# Computed point swaps in a minibinder for a putative pterin-4-alpha-carbinolamine dehydratase

The target is the putative pterin-4-alpha-carbinolamine dehydratase from a Xanthomonadales bacterium, and the binder is a 92-residue minibinder.

Target sequence: MTELAKMHCQARQGEADRLPKSETHRWLAELPRWELSADGHSIVRNFKFPDFLTAVAFVNVLAAMAEAENHHPDLELGYGRCSVHFNTHDVGGLSLNDFICASKTDALYAASGADRE

Starting binder, the first reference: SMKLRVGGKEFEIPSSFLEKDKPLKVKPDPNNPEPGAIPFFKFTEEELEALLSGDEEKIKEIFKKLKEKLKKAHKEFKEKGGKEPVPITPAN

Backbone model:
């Protein structure tokens, strides 16, 4: 379990809560399966599943975690695939919340029985 | 809120829907007719704590139970001619 996965999201707003590029790279190094978006304002991971049922189960638990943390991803769900995007609109980019929730998302996937990566 | 894109269509999942223990119906892409409903289920406080803390063994059990609920909901949906999903834990 990563250090990030033990943290909890907090309200983030403004430039003070936006991660500088050096901190973004530091946290992203701990999440090697996540990639920075082309505009640098989001992090993304593509998840694979053996079937649509397992992908729907993953979306269920991810939605519950995101709601409890009050920090929500955007999702693209297909047959056997789900892309998860985190960003923090209120800071105009990435905040620590994005990395906390990405780490928790990885833990959910690892426990799903679908991890082929 | 959370945005969900399925089959080229975008849906918004409001926080209030997740609190009401009701399935979200998601219509398939007209060009790719996959199964048309994505049920969402309410979790107990103990289950939510496990999801947030990353308790792997409890999360594995949550997935096992959830997949069983989804299989049952999908089977009942097909038996009713595919008209609506059957919630496992209705809000009322």
């Amino acid at each position: 379990m990563t250090e990030l996965a033990k943290m909890h999201c907090q309200a983030r707003q403004g430039e003070a809560d936006r991660l500088p590029k050096s901190e973004t790279h530091r946290w992203l190094a701990e999440l090697p399966r996540w990639e920075l978006s082309a505009d640098g304002h989001s992090i993304v991971r593509n998840f694979k599943f053996p079937d649509f049922l397992t992908a729907v189960a993953f979306v269920n638990v991810l939605a519950a975690m995101a709601e409890a943390e009050n920090h929500h991803p955007d999702l693209e769900l297909g047959y056997g695939r789900c892309s998860v995007h985190f960003n923090t609109h209120d800071v105009g980019g990435l905040s620590l919340n994005d990395f906390i929730c990405a780490s928790k998302t990885d833990a959910l996937y690892a426990a799903s029985g679908a991890d082929r990566e | 809120s959370m945005k969900l894109r399925v089959g080229g269509k975008e849906f918004e999942i409001p926080s209030s829907f997740l609190e009401k223990d009701k399935p979200l119906k998601v219509k398939p892409d007209p060009n790719n007719p996959e199964p048309g409903a994505i049920p969402f289920f309410k979790f107990t406080e103990e289950e939510l704590e496990a999801l947030l803390s990353g308790d792997e063994e409890k999360i594995k059990e949550i997935f096992k139970k959830l997949k069983e609920k989804l299989k049952k909901a999908h089977k009942e949906f097909k038996e009713k001619g595919g008209k609506e999903p059957v919630p496992i834990t209705p809000a009322n």

The structures here are predicted, and every change in binding is a computer model's score of those predicted interfaces, not a laboratory measurement.

1. The first mutant carries three swaps: F to Y at position 40, K to A at position 60 and F to M at position 63. Against the reference, this set is predicted to leave a much poorer binder. F40, on the binder's fourth strand, rests against the target's V59 and N60, and Y40 only grazes them. On the second helix, K60 touches the target's A111, which the short A60 hardly reaches. M63 keeps F63's contacts with A57, F58, V61 and S112 but gives up A111, although the binder's E56 now meets that alanine. A likely reason is lost nonpolar contact, but the three swaps can't be told apart. The reference is still the starting design.

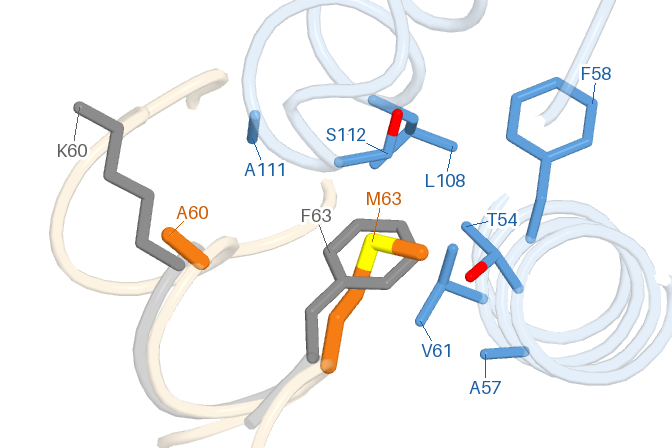
Swaps F to M at position 63 and K to A at position 60, with the old side chains in gray, the new ones in orange and target residues including A57, V61 and A111 in blue. The close-ups each come from a single predicted structure, whose polar contacts are dashed; the text goes by what most predictions agree on, which may be fewer bonds.

2. Next come K to R at position 3, S to F at position 15 and L to F at position 66. The trio is worth a look, because it is predicted to impair binding to the target badly. On the first strand, R3 keeps K3's backbone pairing with the target's L75 and its contact with D74, and adds a salt bridge to D74. In a loop, F15 gains contact with E67 and H72, where S15 only brushed E67. On the second helix, F66 still meets N60 but loses A57. Elsewhere the binder's L4 and V6 both lose L77, and L51 loses L108, while F63 picks up L108. The bulkier side chains may disturb their neighbours, though no single swap can be blamed. The reference doesn't change.

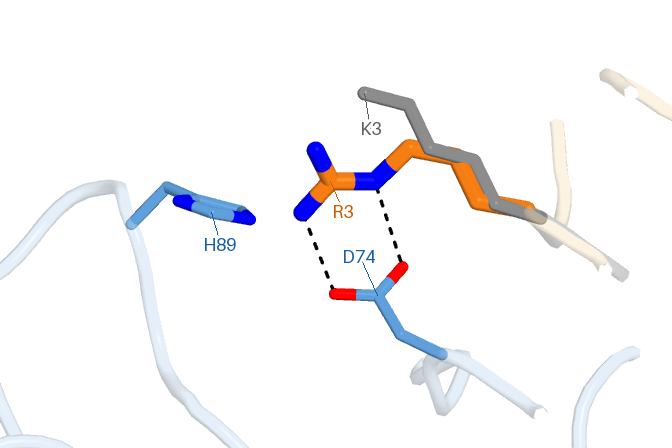
The swap K to R at position 3, with the target's D74 and H89.

3. This mutant has one swap, L to I at position 70 on the second helix. Under it, interaction with the target is predicted to be favoured, by a plain margin. L70 sits against the target's L53, V56 and A57, and I70 touches the same three. The only other difference is that the binder's F40 loosens its hold on N60. The contacts don't explain the gain; they show only that a nonpolar side chain of the same size still suits this nonpolar patch. I70 is carried forward, so the reference is now the starting design with isoleucine at position 70.

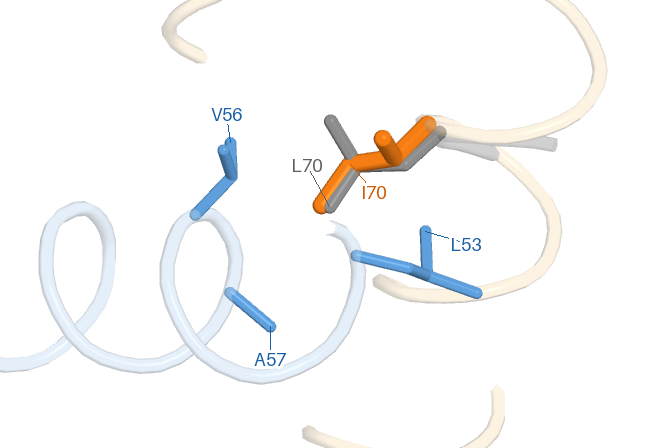
The swap L to I at position 70, with the target's L53, V56 and A57.

4. Here the swaps are F to R at position 41, L to E at position 51 and L to A at position 52. With them, the overall complex seems far more loosely bound in the model. R41, in a loop, keeps the hydrogen bond that F41's backbone makes to the target's N60. On the first helix, L51 lies on V61 and L108. E51 touches both, along with A64 and M65, and its side chain hydrogen-bonds to the backbone of M65. L52 covers M65, A68 and E69, and its backbone bonds to K104; A52 keeps none of this. The binder's L48 also loses A64, while R5 gains a salt bridge to E76. Placing a charge among nonpolar residues is a plausible cost, but the losses at position 52 came with it. The reference stands.

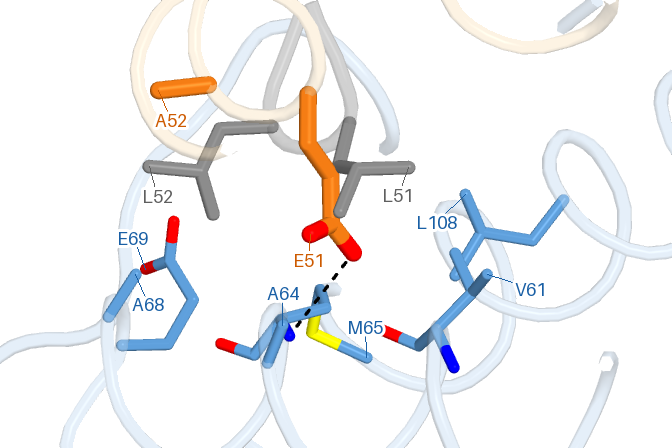
Swaps L to E at position 51 and L to A at position 52, with target residues including V61, M65, A68 and L108.

5. Now F to D at position 41, L to F at position 51 and L to W at position 66 are made together. The combination is predicted to be a heavy loss for binding. In the reference, F41 offers its backbone to the target's N60, L51 lies on V61 and L108, and L66 touches A57. In the mutant, the model can't place any of the three new residues with confidence, so their contacts can't be read. Perhaps the large rings at positions 51 and 66 don't fit where leucines did, but that is only a guess. The reference is kept.

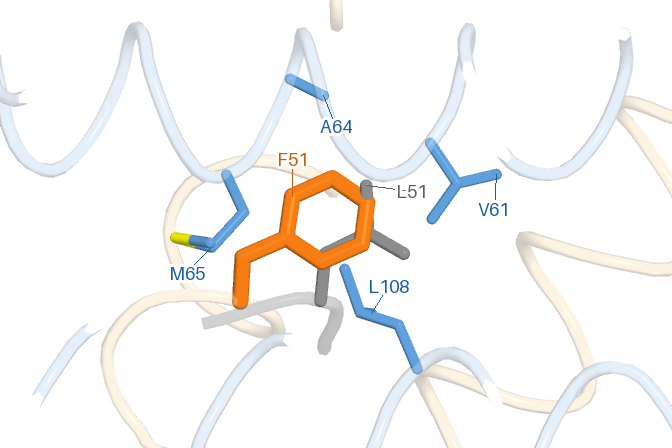
The swap L to F at position 51, with the target's V61, A64, M65 and L108.

6. This mutant combines L to E at position 4, R to F at position 5 and F to Y at position 40. It is predicted to lose a great deal of affinity. On the first strand, L4 sits on the target's L75 and L77, while R5 pairs backbone to backbone with the same two residues and touches E76. Neither E4 nor F5 holds any steady contact. Y40 grazes N60 alone, where F40 also brushed V59. The whole pose moves: the binder's M2 gives up A63, P73 and L75, and L24 takes them over. An acidic side chain is a poor match for two leucines, which may be part of the trouble. The reference remains the one with I70.

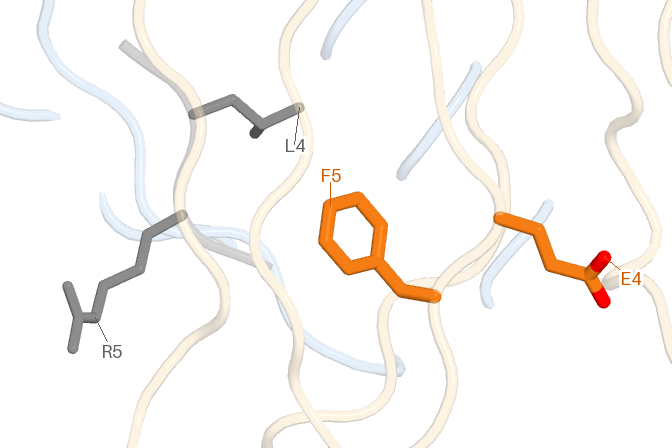
Swaps R to F at position 5 and L to E at position 4, with the old binder laid onto the new pose and no target residue close enough to be drawn.

7. The swaps are K to I at position 3, L to Y at position 52 and I to K at position 70. Against the reference, they are predicted to leave a much poorer binder. I3 keeps the strand pairing with the target's L75 but loses D74. Y52 stays on A68 and E69 and reaches H8, but gives up M65 and the backbone bond to K104. K70 forms a salt bridge with D51 and a hydrogen bond to T54, yet of I70's three nonpolar contacts only L53 remains. Further off, the binder's P39 loses its backbone bond to N60, L48 loses A64 and L51 loses L108, while F40 regains N60. A charged side chain on a nonpolar patch may well cost more than its polar bonds return, though three swaps changed at once. The reference isn't replaced.

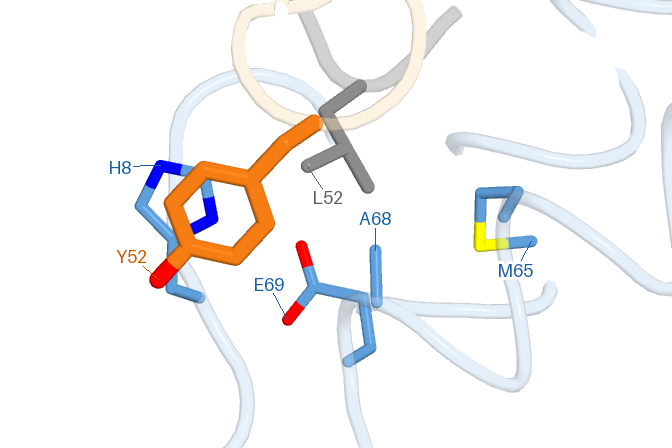
The swap L to Y at position 52, with the target's H8, M65, A68 and E69.

8. A single swap follows, F to T at position 41. It is worth a look, because it isn't predicted to move binding to the target. F41 sits in a loop, and its contact is a hydrogen bond from its backbone to the target's N60. T41 makes the same bond. At L53, the binder's H74 arrives as K67 leaves. Since the backbone does the work here, the side chain probably matters little. F41 stays in the reference.

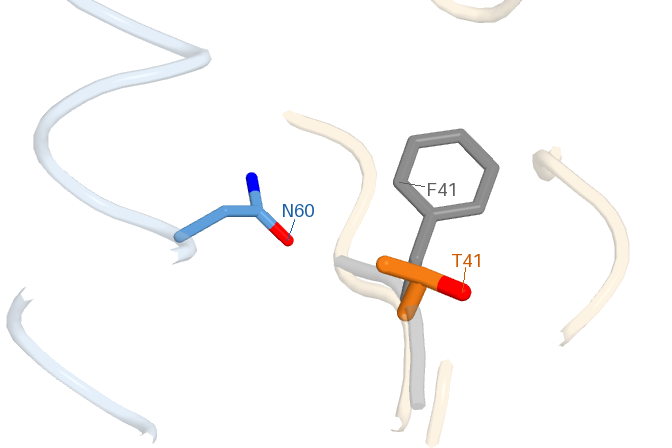
The swap F to T at position 41, with the target's N60.

9. This mutant has F to L at position 43, also in a loop. Under this swap, interaction with the target is predicted to be disfavoured, plainly though not drastically. F43 spans the target's N60, V61 and A64, while L43 holds only A64. Around it, the binder's L51 gains A64 and M65 and N32 gains Y79, but L52 loses M65 and L66 loses A57. Leucine is smaller than phenylalanine and has no ring, which probably explains its shorter reach. The reference keeps F43.

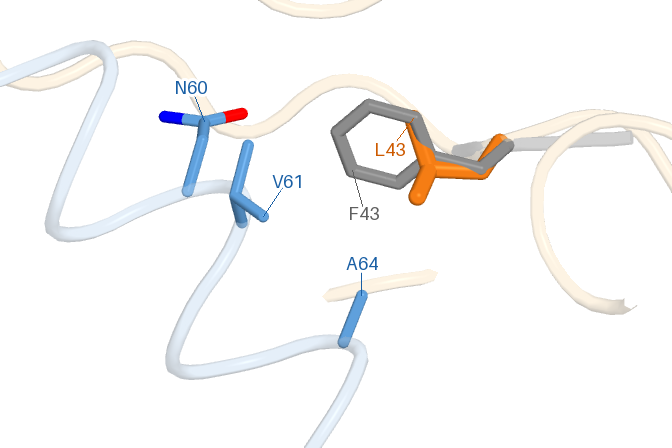
The swap F to L at position 43, with the target's N60, V61 and A64.

10. The swap is S to A at position 15, in a loop near the target's E67. With it, the overall complex seems just as tightly bound in the model. S15 only brushes E67, and A15 sits against it more firmly. One small methyl group beside a charged residue probably has little to offer. The reference retains S15.

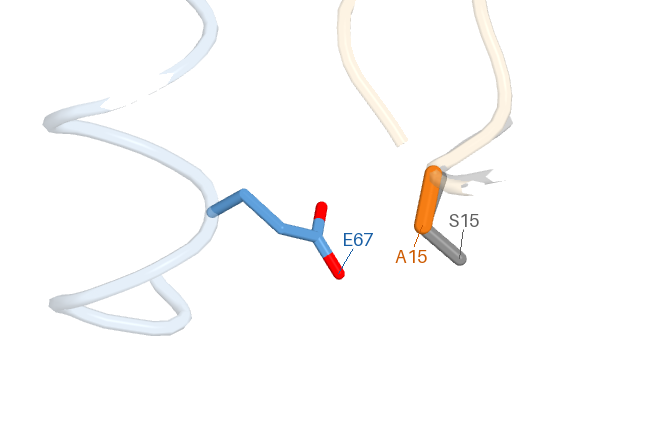
The swap S to A at position 15, with the target's E67.

11. Here L becomes V at position 18, in another loop. The swap is predicted to be binding-neutral. L18 touches the target's A63, and the shorter V18 makes no steady contact. The model seems to put little value on that one small contact. L18 stays.

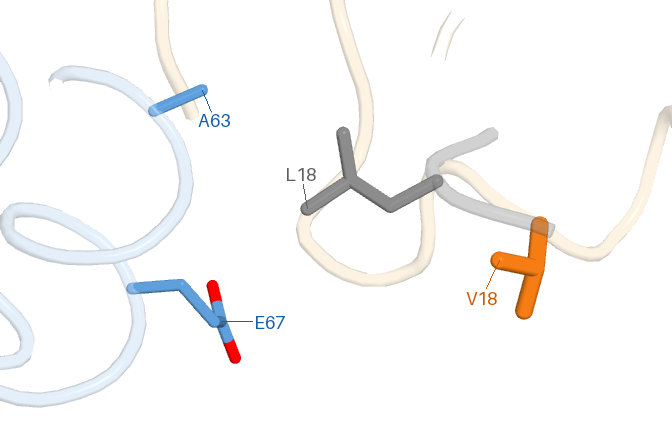
The swap L to V at position 18, with the target's A63 and E67.

12. This mutant joins I to V at position 38, L to A at position 48 and L to M at position 52. It is predicted to keep its affinity. V38, on the fourth strand, holds the target's V56 just as I38 does. On the first helix, A48 loses L48's contact with A64 and only skims A68. M52 keeps A68, E69 and the backbone bond to K104, and trades M65 for H8. All three replacements are nonpolar, which may be why the set is tolerated, though small gains and losses could also be cancelling out. None is carried forward.

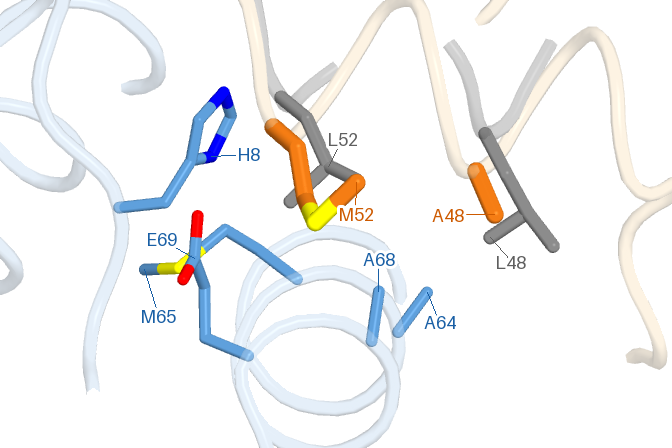
Swaps L to M at position 52 and L to A at position 48, with target residues including H8, A64, M65 and A68.

13. The swaps are S to Q at position 1, F to T at position 40 and L to M at position 52. Against the reference, they are predicted to leave a much poorer binder. Q1, at the start of the chain, gains a backbone hydrogen bond to the target's H72. T40 skims only N60, where F40 brushed V59 as well. M52 makes the same contacts as in the previous mutant, whose affinity was predicted to hold. The binder's R5 gains a salt bridge to E76, but V6 loses L77 and L66 loses N60. Suspicion falls on T40, which is smaller and more polar than phenylalanine, but no mutant tests it alone. The reference is unchanged.

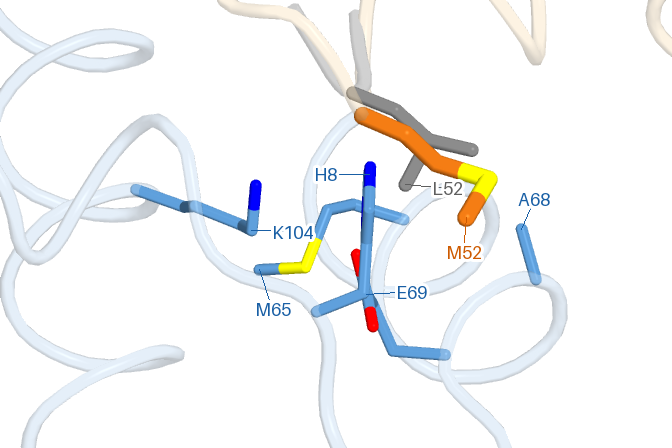
The swap L to M at position 52, with the target's H8, M65, A68, E69 and K104.

14. Now L to E at position 4, F to M at position 41 and F to L at position 63 come together. The set is worth a look, because it is predicted to impair binding to the target severely. E4 loses L4's contacts with the target's L75 and L77. M41 keeps the backbone bond to N60. L63 holds A57, V61, A111 and S112 but lets go of F58. The pose shifts, and the binder's M2 comes away from A63, P73 and L75, while K67 gains A57. A negative charge facing leucines is again a reasonable suspect, though the smaller side chain at position 63 may share the blame. The reference holds.

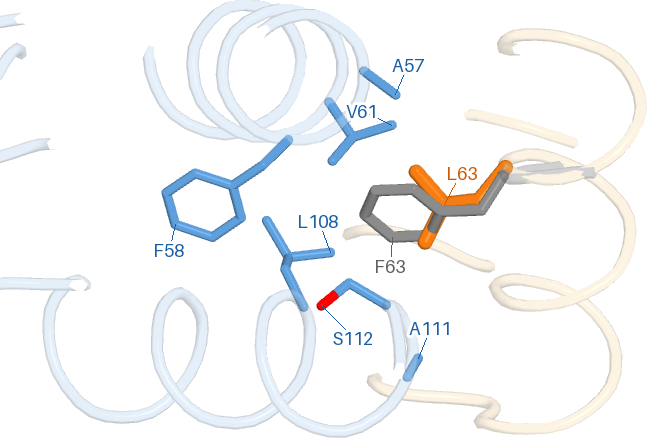
The swap F to L at position 63, with target residues including A57, F58, V61 and A111.

15. This mutant has P to F at position 85, in a loop near the end of the chain. Under this swap, interaction with the target is predicted to be unaffected. Neither P85 nor F85 has steady contact with the target, and the one change at the interface is that the binder's P39 now touches V56. A residue this far from the target probably has little direct say in binding. P85 is kept.

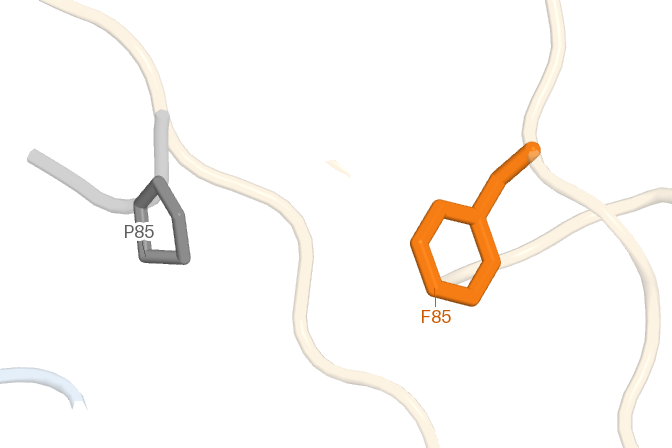
The swap P to F at position 85, with the old binder laid onto the new pose and no target residue close enough to be drawn.

16. The swap is L to N at position 66, on the second helix. With it, the overall complex seems more loosely bound in the model, by a plain margin. L66 touches the target's A57 and N60. N66 stays on N60 and adds a hydrogen bond to it, but loses A57. Nearby, the binder's L51 loses L108 and L52 loses M65. The new bond apparently doesn't repay the nonpolar contact given up. L66 remains in the reference.

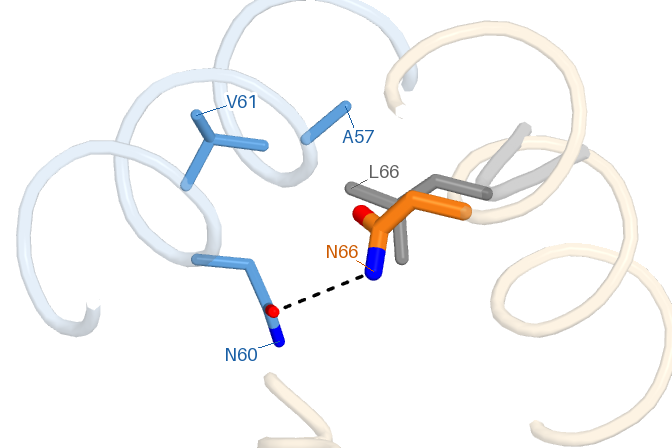
The swap L to N at position 66, with the target's A57, N60 and V61.

17. Here L to V at position 24, K to F at position 25 and I to V at position 38 are combined. The set is predicted to be a plain gain for binding. Positions 24 and 25 lie on the third strand and have no steady contact with the target before or after. V38 keeps I38's contact with V56. The new contacts are elsewhere: the binder's K3 adds a backbone pairing with P73 to the one with L75, and P35 reaches F52 and G78, while L66 loses N60. The swapped residues' own contacts don't explain the gain, and it can't be assigned to any one of them. All three are carried forward.

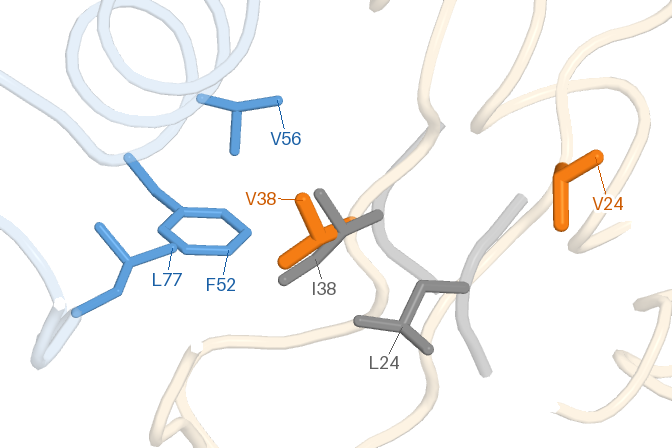
Swaps I to V at position 38 and L to V at position 24, with the target's F52, V56 and L77.

The overall best design is therefore the starting binder with V24, F25, V38 and I70, and it is predicted to bind better than the start.

Final binder: SMKLRVGGKEFEIPSSFLEKDKPVFVKPDPNNPEPGAVPFFKFTEEELEALLSGDEEKIKEIFKKLKEKIKKAHKEFKEKGGKEPVPITPAN

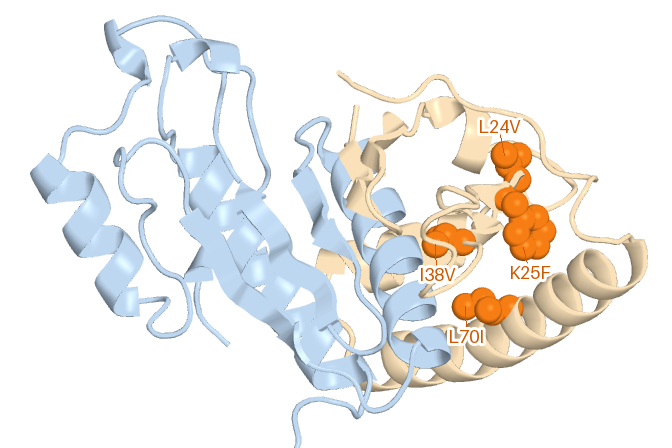
The whole final complex, with the target in pale blue, the binder in pale orange and the side chains that differ from the start as orange spheres.

What does this target want from a binder? The predictions favor nonpolar side chains against its helices. At position 70, facing L53, V56 and A57, isoleucine is the best choice seen, and lysine appears only in a mutant that loses heavily. At position 66, leucine is favored: asparagine alone costs binding, and phenylalanine and tryptophan appear only in losing sets. Position 43 favors phenylalanine, which covers N60, V61 and A64 better than leucine does. Phenylalanine at 63 and leucine at 51 also look worth keeping, with less certainty, since their replacements were never tried alone. Position 52 seems to accept methionine as well as leucine, whereas alanine and tyrosine occur only in losing sets.

Along the target's strand, the predictions favor keeping the backbone pairing of positions 3 and 5 with L75 and L77, and a nonpolar residue at position 4. Glutamate there goes with a shifted pose and a large loss both times, always in company. Phenylalanine at 40 is the cautious choice, because every set that replaces it does badly. Position 41 works through its backbone and tolerates threonine, and position 38 accepts valine.

The main thing to avoid is a charged or polar side chain where the target is nonpolar, even if it brings a new hydrogen bond or salt bridge. Positions 15, 18 and 85 look like poor places to seek gains through small contacts: alanine, valine and phenylalanine there, respectively, leave predicted binding where it was.